# Nanobody replacements against a UrcA family protein from Caulobacteraceae

Target sequence: MKTLSILAVSLLACAGASFAQTRAAFSVEALVANAPAYVSSRYAQSELPSGLIAELTAAGFECQHSATGSECTRSREASPVCFDVVRVDITAESVSADQNRLCMGAEE

Starting nanobody, numbered sequentially along the chain: QVQLVESGGGLVQAGGSLRLSCAASGFIFSSYIMYWYRQAPGKEREWVAAINPSGRMTEYADSVKGRFTISRDNAKNTVYLQMNSLKPEDTAVYYCYVKRGDDYWGQGTQVTVSA

The predicted pose of the binder on its target:
């Protein structure tokens, strides 16, 4: 009589483990469209402002810090004479963002 | 609390030279296009020159091309306007300007070119 060996199947322990949630890619466009809504939906309060600043820096922004908050900007060529500038202002109580196309004044 | 403070204006004879400076603070100077404008008495404010964030690209109004040079020093948060071969029609208040959603103007510096 051959003994049937029941090999214990290693069950991946699912109990008590947090699944890592994949966050959608950081979107400058979504931030500019509605900064308060985007920030509140993306970040826990404890992640602010440093988590936002880190993602802005990774997206090519330069940031400057002061006693009242932080300003982050990114300037990119849109044409030979025009640039798109995104500004993000971060305070203890709010985040705002805008985007402006600025041209080097050839034609007004 | 963006601040732009112009300096270097004065009285100069036609054919002379002046250099204007604009000290900037309260924003990330290196991320923005910087501009010079001027306003002569009784005229509308007019664009003079612009310089891109890196300082490598410049543009000029036709009336100043070849005579004026815009430059910047991002380490000093300062933009410059070198004005050569000055003419009486260059007489104006010269303004440093930046657009950051809103418009920000310095208080201006007077340049007067006598015949």
């Amino acid at each position: 009589m051959k003994t049937l060996s029941i090999l214990a199947v290693s069950l991946l322990a699912c109990a008590g483990a947090s699944f890592a949630q994949t966050r959608a890619a950081f979107s400058v466009e979504a931030l500019v469209a509605n900064a308060p809504a985007y920030v509140s939906s993306r970040y826990a309060q404890s992640e602010l402002p440093s988590g936002l600043i880190a993602e802005l820096t990774a997206a090519g922004f330069e940031c400057q810090h002061s006693a009242t908050g932080s300003e982050c900007t990114r300037s990119r060529e849109a044409s030979p004479v025009c640039f798109d500038v995104v500004r993000v202002d971060i305070t203890a109580e709010s985040v705002s963002a805008d985007q402006n196309r600025l041209c080097m004044g050839a034609e007004e | 609390q963006v601040q732009l403070v112009e300096s270097g204006g004065g009285l100069v004879q036609a054919g002379g030279s002046l250099r204007l400076s604009c000290a900037a603070s309260g924003f990330i100077f290196s991320s923005y296009i910087m501009y010079w404008y001027r306003q002569a008495p009784g005229k509308e404010r007019e664009w003079v020159a612009a310089i891109n964030p890196s300082g490598r690209m410049t543009e000029y109004a036709d009336s100043v091309k070849g005579r004026f040079t815009i430059s910047r020093d991002n380490a000093k948060n300062t933009v410059y306007l070198q004005m050569n071969s000055l003419k009486p029609e260059d007489t104006a208040v010269y303004y440093c300007y930046v657009k950051r959603g809103d418009d920000y103007w310095g208080q201006g510096t007077q340049v007067t070119v006598s015949a």

All structures and effects on binding described here came from computation, and none was measured in an experiment.

## Step 1: Tyr32→Glu

Replacing the nanobody's Tyr32 with glutamate gave a large predicted loss. The tyrosine, in CDR1, had rested against target Thr73 and Val85, both on β-strands. With glutamate there, the complex could not be modelled reliably, so there were no new contacts to interpret. A likely explanation is that an aromatic ring covers this threonine and valine surface well, whereas a carboxylate is costly to bury against it. The starting design remained the incumbent, meaning the best design so far.

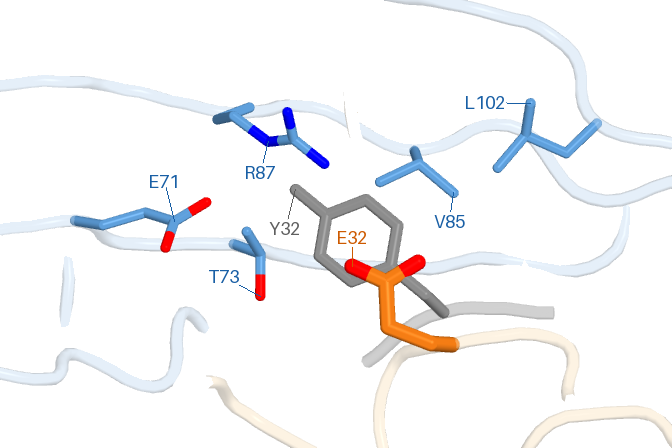
Tyr32→Glu near target Thr73, Val85 and Leu102, with the old side chain in gray, the new one in orange and target residues in blue. Only one of the repeated predictions is pictured each time, with dashes for its possible hydrogen bonds; a bond that most other predictions lack is treated as absent in the text.

## Step 2: Gly101→Lys

Gly101→Lys, in CDR3, was predicted to be tolerated, with no appreciable change in binding. The glycine had only grazed target Arg87, Asp98 and Asn100. Lysine stayed at the fringe of Asp98 and Asn100 and formed no salt bridge, despite its complementary charge. Elsewhere, the nanobody's Tyr35 picked up contact with target Glu107, while its Arg100 lost a backbone hydrogen bond to target Arg87. There was evidently room for a long side chain, but this one found little to do, and it was not kept.

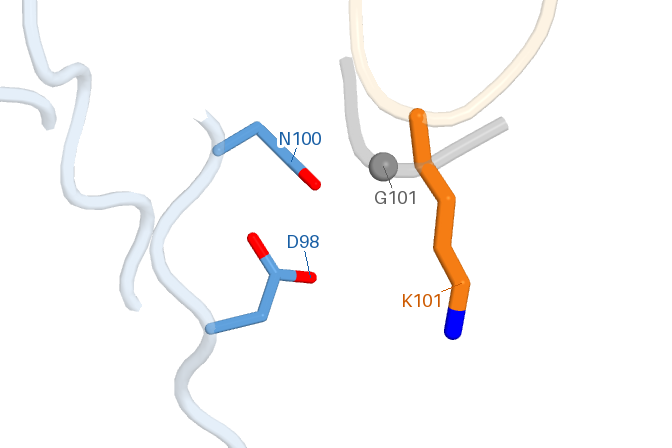
Gly101→Lys beside target Asp98 and Asn100.

## Step 3: Tyr35→Arg

Predicted binding was essentially unchanged by Tyr35→Arg. This CDR1 tyrosine had hydrogen-bonded to the backbone of target Cys103. Arginine preserved that bond, added one to the backbone of target Gly105, and lay against target Glu107 in a salt bridge. The nanobody's Glu59 also gained a hydrogen bond to the Gly105 backbone.

The extra polar contacts brought no net benefit, perhaps because holding a flexible, charged side chain against a loop costs about as much as the bonds return. Tyr35 stayed.

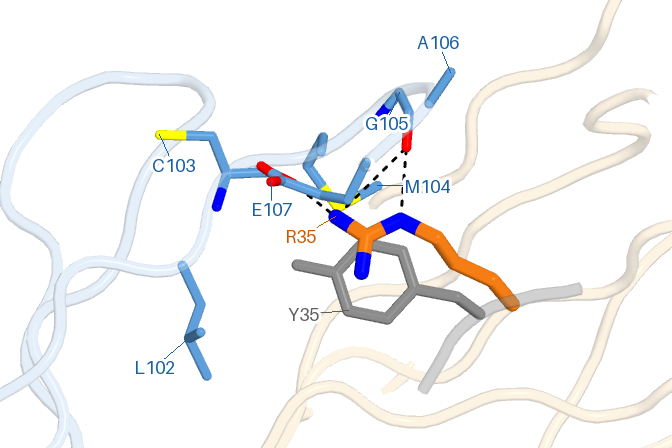
Tyr35→Arg alongside target Cys103, Gly105 and Glu107.

## Step 4: Ile51→Asn and Gly101→Arg

Together, Ile51→Asn and Gly101→Arg produced a predicted gain. Position 51, in CDR2, had only marginal contact with target Met104 before and after. The visible change was in CDR3, where Arg101 formed salt bridges with target Asp89 and Asp98 and lay against target Arg87. The neighboring nanobody residue, Arg100, gave up its packing and its backbone hydrogen bond with Arg87.

Arginine's broad, flat guanidinium group can bridge carboxylates and stack on another arginine when nearby acids offset the repulsion. That could explain why it engaged this patch when lysine had not. The contacts pointed to Arg101, although a contribution from Asn51 could not be excluded. Both replacements entered the incumbent.

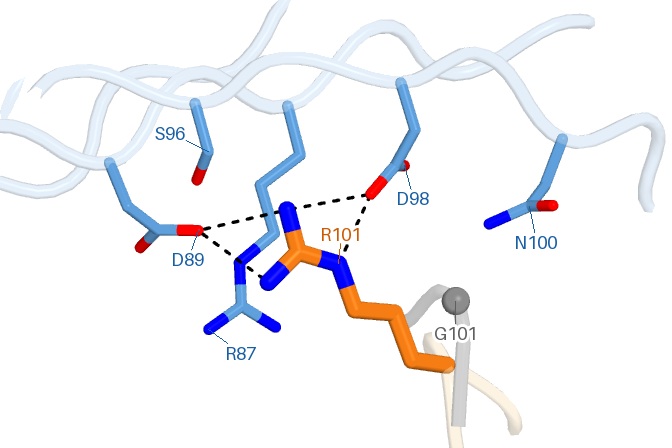
Gly101→Arg among target Arg87, Asp89 and Asp98.

## Step 5: Ile28→Thr and Arg100→Pro

The combination of Ile28→Thr and Arg100→Pro was predicted to be severely damaging. Ile28, in CDR1, had nestled against target Glu62, Cys63, Gln64, Cys72 and Thr73. Arg100, in CDR3, had formed a salt bridge with target Glu71, while also sitting near the like charge of target Arg87.

The variant had no dependable modelled binding mode. Threonine offers less nonpolar surface than isoleucine, and proline removes the charge while restricting the loop backbone. Either could have been responsible, and both were discarded.

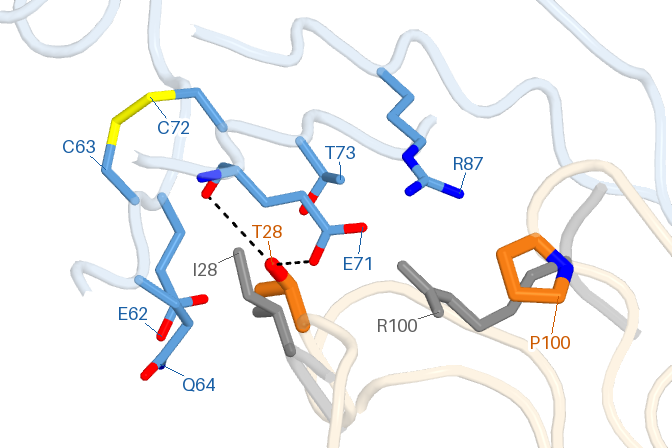
Ile28→Thr and Arg100→Pro, with target Glu62, Gln64, Glu71, Thr73 and Arg87.

## Step 6: Arg101→Ile

A predicted loss followed Arg101→Ile. Isoleucine could not supply the salt bridges that arginine had made with target Asp89 and Asp98, and the variant's placement on the target was too uncertain to assign contacts. A branched hydrocarbon seemed a poor match for such a charged patch. Since Asn51 was still present, the result supported a real role for Arg101, which was retained.

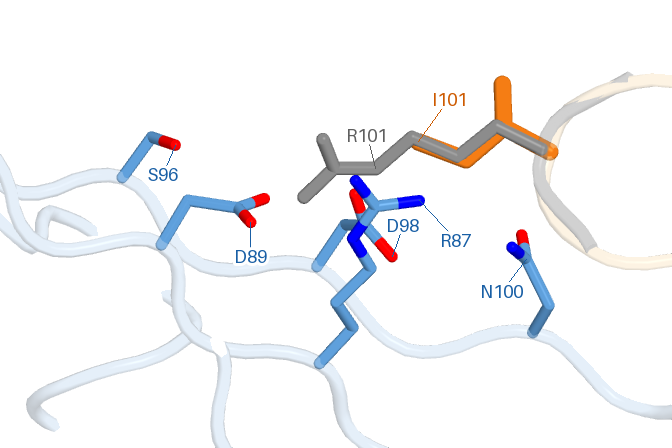
Arg101→Ile facing target Arg87, Asp89 and Asp98.

## Step 7: Met57→Lys

Met57→Lys, in CDR2, was predicted to be advantageous. In the incumbent, the methionine had leaned on target Pro80, a loop residue. Lysine instead reached target Glu77 and formed a salt bridge. The two side chains are similarly long and flexible, so the benefit probably came from the charged tip meeting an available carboxylate. Lys57 was carried forward.

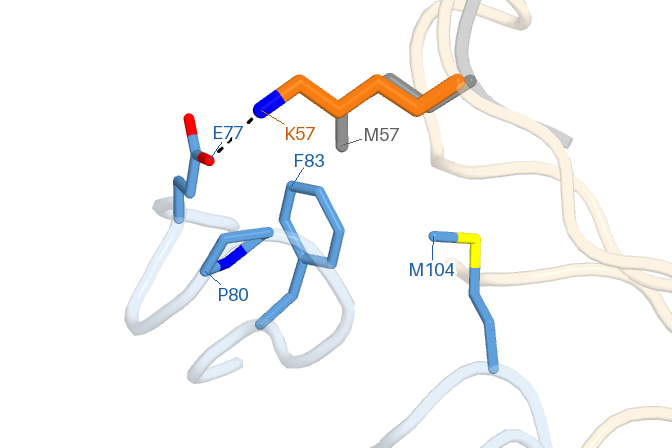
Met57→Lys near target Glu77 and Pro80.

## Step 8: Lys57→His

Changing the same position again, Lys57→His, led to a predicted loss. The salt bridge with target Glu77 disappeared, and the histidine settled against target Met104. Histidine is shorter than lysine and mostly uncharged at neutral pH. As with methionine, contact with a nonpolar neighbor appeared to be worth less here than the ion pair, and the incumbent kept Lys57.

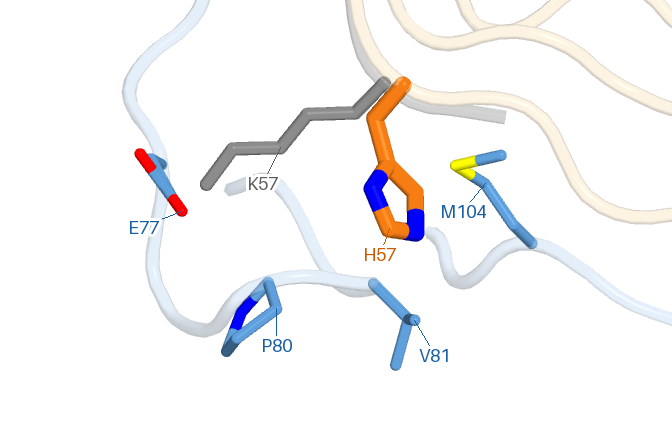
Lys57→His with target Glu77, Pro80 and Met104.

## Step 9: Gly26→Val

Gly26→Val, at the start of CDR1, was predicted to be damaging. Both residues made only glancing contact with target Gln64, so the contacts did not explain the result. Glycine can adopt backbone angles that are unfavorable for β-branched valine, and the loop may have depended on that freedom. The glycine was left in place.

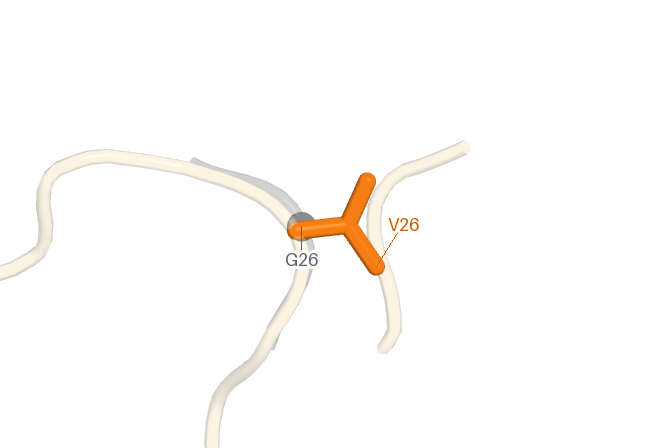
Gly26→Val, with no target residue close enough to be drawn.

## Step 10: Phe27→Glu and Lys99→Gln

Pairing Phe27→Glu with Lys99→Gln caused a large predicted loss. Phe27, in CDR1, had merely skimmed target Gln64, and its replacement put a negative charge near target Glu71. In CDR3, Lys99 had lain against target Leu102, presumably using the hydrocarbon part of its side chain. The shorter glutamine only brushed target Leu102 and Glu108. The nanobody's Ile28 also lost contact with target Thr73.

Charge repulsion and looser packing were both plausible causes, and this step could not separate them. Neither replacement was kept.

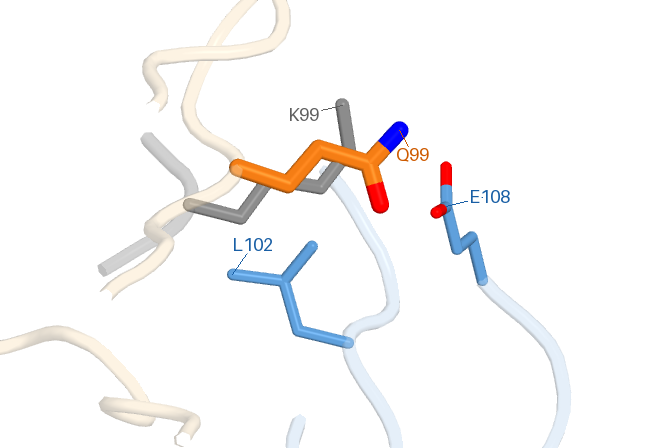
Lys99→Gln beside target Leu102 and Glu108.

## Step 11: Phe27→Tyr and Ser30→Glu

Phe27→Tyr with Ser30→Glu, both in CDR1, gave a predicted loss. Tyr27 made a backbone hydrogen bond to target Gln64, an interaction that did not involve its added hydroxyl. Ser30 had hydrogen-bonded to target Glu62, whereas Glu30 placed a like charge next to it. Trading a hydrogen bond for repulsion was the more obvious liability, but the tyrosine was not tested alone and may have contributed. The incumbent stood.

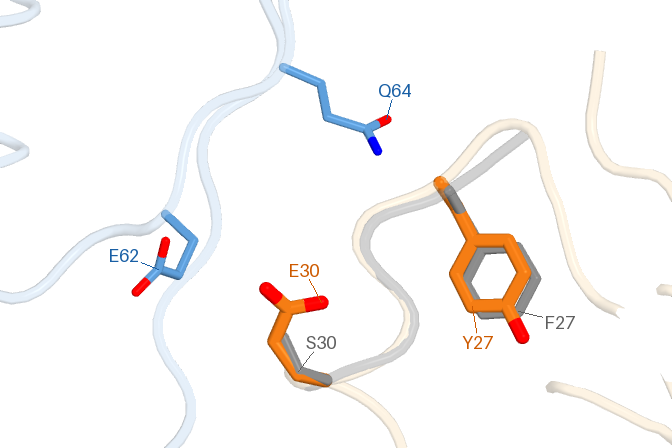
Ser30→Glu and Phe27→Tyr near target Glu62 and Gln64.

## Step 12: Phe27→Trp and Ile28→Pro

The predicted loss from Phe27→Trp plus Ile28→Pro was large. Tryptophan, despite its size, had only slight contact with target Gln64 and Glu71. Proline still met target Glu62, Gln64 and Thr73 and added Glu71, but it lost the isoleucine's contacts with target Cys63 and Cys72. A new hydrogen bond from the nanobody's Tyr32 to target Glu71 did not compensate.

Proline may have fitted the strand surface less closely, or either replacement may have distorted CDR1. Both were dropped.

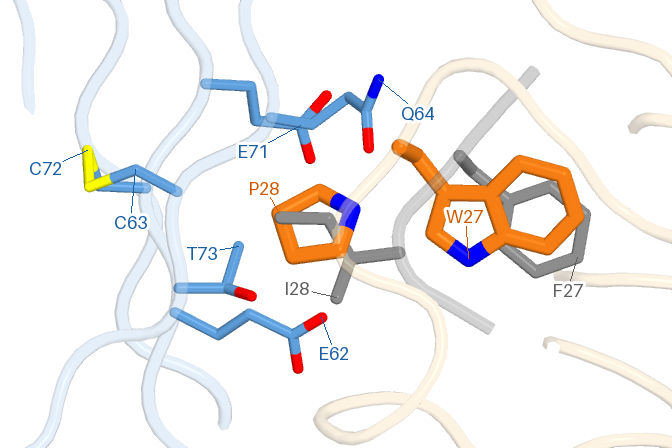
Ile28→Pro and Phe27→Trp against target Glu62, Cys63, Gln64, Glu71, Cys72 and Thr73.

## Step 13: Phe27→Leu

On its own, Phe27→Leu was predicted to be damaging. Leucine, like phenylalanine, scarcely reached target Gln64, so the interface showed no clear cause. One possibility is that Phe27 supported the shape of CDR1 from within and helped position its neighbors. That would be consistent with the losses in the other variants at this position, though each of those carried a second replacement. Phe27 was retained.

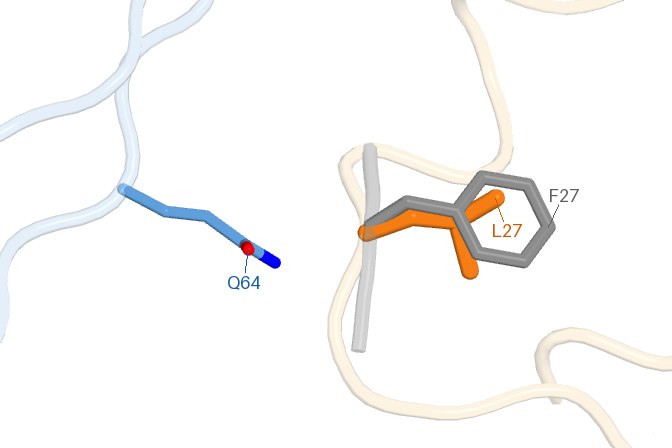
Phe27→Leu near target Gln64.

## Step 14: Asn52→Ser

Asn52→Ser, in CDR2, delivered a large predicted gain. Asparagine had contacted target Phe83 and Met104, and serine kept only the Phe83 contact. The additions came from its neighbors in the nanobody. Pro53 now rested against target Ser75, and Lys57 both hydrogen-bonded to the backbone of target Pro80 and lay along target Met104.

The smaller side chain probably let CDR2 seat more closely, and it may also have avoided burying an amide against nonpolar residues. This variant became the incumbent.

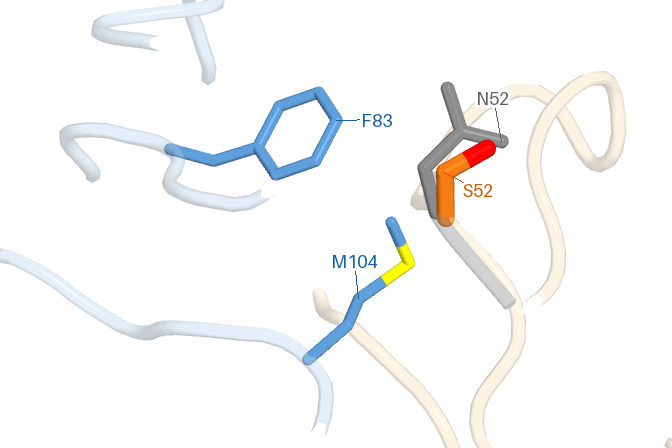
Asn52→Ser next to target Phe83 and Met104.

## Step 15: Ser31→Pro

Ser31→Pro, in CDR1, was predicted to be tolerated, with neither a clear gain nor a clear loss. Serine had hydrogen-bonded to target Thr73 and, through its backbone, to target Ser75. Proline kept the backbone bond and exchanged the other for packing against target Thr73 and Arg74.

The nanobody's Ile28 gained contact with target Glu71. Meanwhile, its Phe27 lost a backbone hydrogen bond to target Gln64, and its Tyr32 and Pro53 lost contact with target Leu102 and Ser75, respectively. These shifts apparently balanced, suggesting that the serine hydroxyl was dispensable. Without a gain, Ser31 stayed.

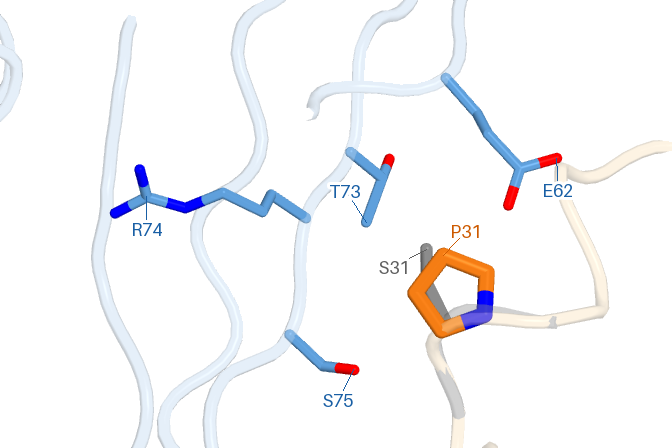
Ser31→Pro beside target Thr73, Arg74 and Ser75.

## Step 16: Ala50→Phe

Ala50→Phe, in CDR2, was predicted to be highly damaging. Both side chains touched target Met104. With phenylalanine, however, the nanobody's framework residue Trp47 lost contact with target Gly105 and Ala106, and its Tyr32 came away from target Thr73. The ring probably acted as a wedge in a space that a methyl group had filled adequately, so its hydrophobic character was no help. The incumbent kept Ala50.

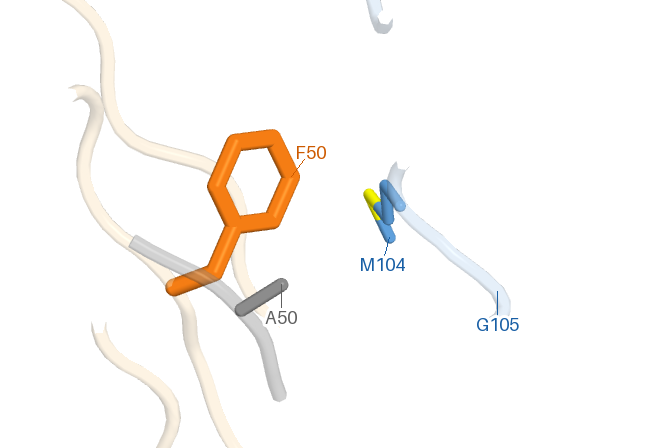
Ala50→Phe against target Met104 and Gly105.

## Step 17: Tyr97→Phe

Tyr97→Phe, in CDR3, left predicted binding about where it was. Tyrosine had lain against target Glu107 and hydrogen-bonded to it, while phenylalanine made no consistent contact with the target. Glu107 sits in a loop near the end of the target chain, where water may readily substitute for a lost partner. As in step 3, contact with that glutamate seemed to count for little. The replacement was not adopted.

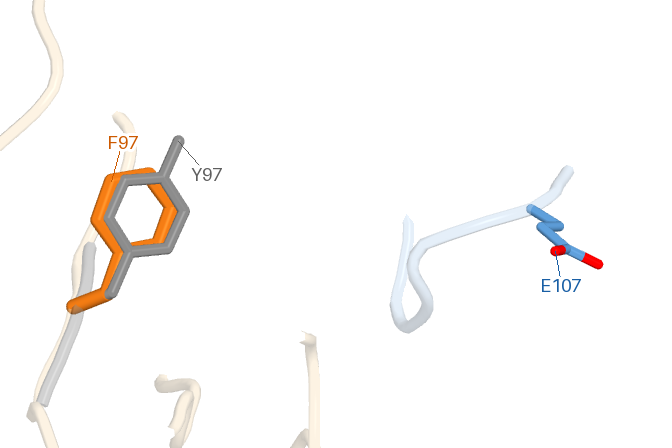
Tyr97→Phe near target Glu107.

## Step 18: Lys57→Met and Arg100→Glu

Introducing Lys57→Met and Arg100→Glu together resulted in a predicted loss. Lys57 had engaged target Glu77, the Pro80 backbone and Met104, all of which methionine only grazed. At position 100, the salt bridge with target Glu71 became a like-charge encounter, although the glutamate made a backbone hydrogen bond to target Arg87. The nanobody also lost the Phe27 backbone bond to target Gln64 and the Tyr32 contact with target Thr73.

Step 7 had already favored lysine over methionine, so the loss could not be assigned to the charge reversal alone. Neither replacement was kept.

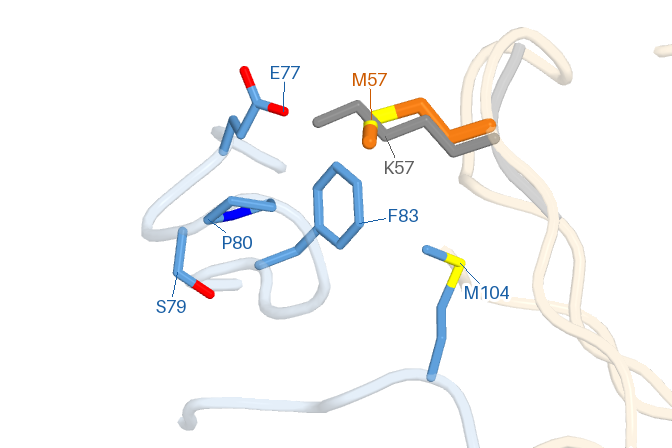
Lys57→Met with target Glu77, Pro80 and Met104.

## The final design and what the predictions favor

The best design overall was the incumbent from step 14, carrying Ile51→Asn, Asn52→Ser, Met57→Lys and Gly101→Arg. It showed a large predicted gain over the starting nanobody, and its interface was modelled with confidence.

Final sequence: QVQLVESGGGLVQAGGSLRLSCAASGFIFSSYIMYWYRQAPGKEREWVAANSPSGRKTEYADSVKGRFTISRDNAKNTVYLQMNSLKPEDTAVYYCYVKRRDDYWGQGTQVTVSA

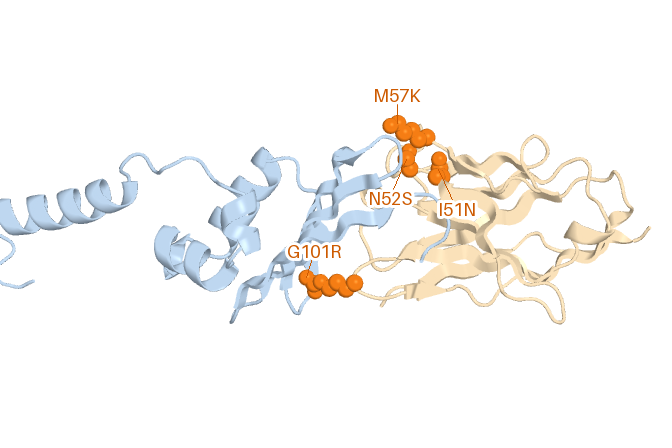
The final complex, with the target in pale blue, the nanobody in pale orange and the side chains that differ from the start as orange spheres.

The predictions favored close packing over the target's strands and its Leu102 to Ala106 stretch. In the nanobody, Tyr32 covered target Thr73, Val85 and Leu102, and Ile28 lay on the strands around target Cys63 and Cys72, though it was only ever replaced in combination. Ile33, Trp47 and Pro53 also contributed packing but were not varied. Near target Phe83 and Met104, small side chains were preferred, with serine at position 52 and alanine at 50. Gly26 and Phe27 were worth preserving despite their limited contact, possibly for the shape of CDR1.

Long, positive side chains were favored where they reached particular carboxylates: Lys57 for target Glu77, and Arg101 for target Asp89 and Asp98. Arg100 paired with target Glu71, although its value was never isolated. Positive charge alone was not enough, since neither Lys101 nor Arg35 brought a predicted gain. Positions 31, 35 and 97 each tolerated the alternative tried.

The predictions argued against an acid at position 32, bulk at 50, valine at 26, leucine at 27 and isoleucine at 101. On the weaker evidence of paired replacements, they also discouraged proline at 28 or 100, glutamine at 99, and negative charges facing target Glu62 or Glu71.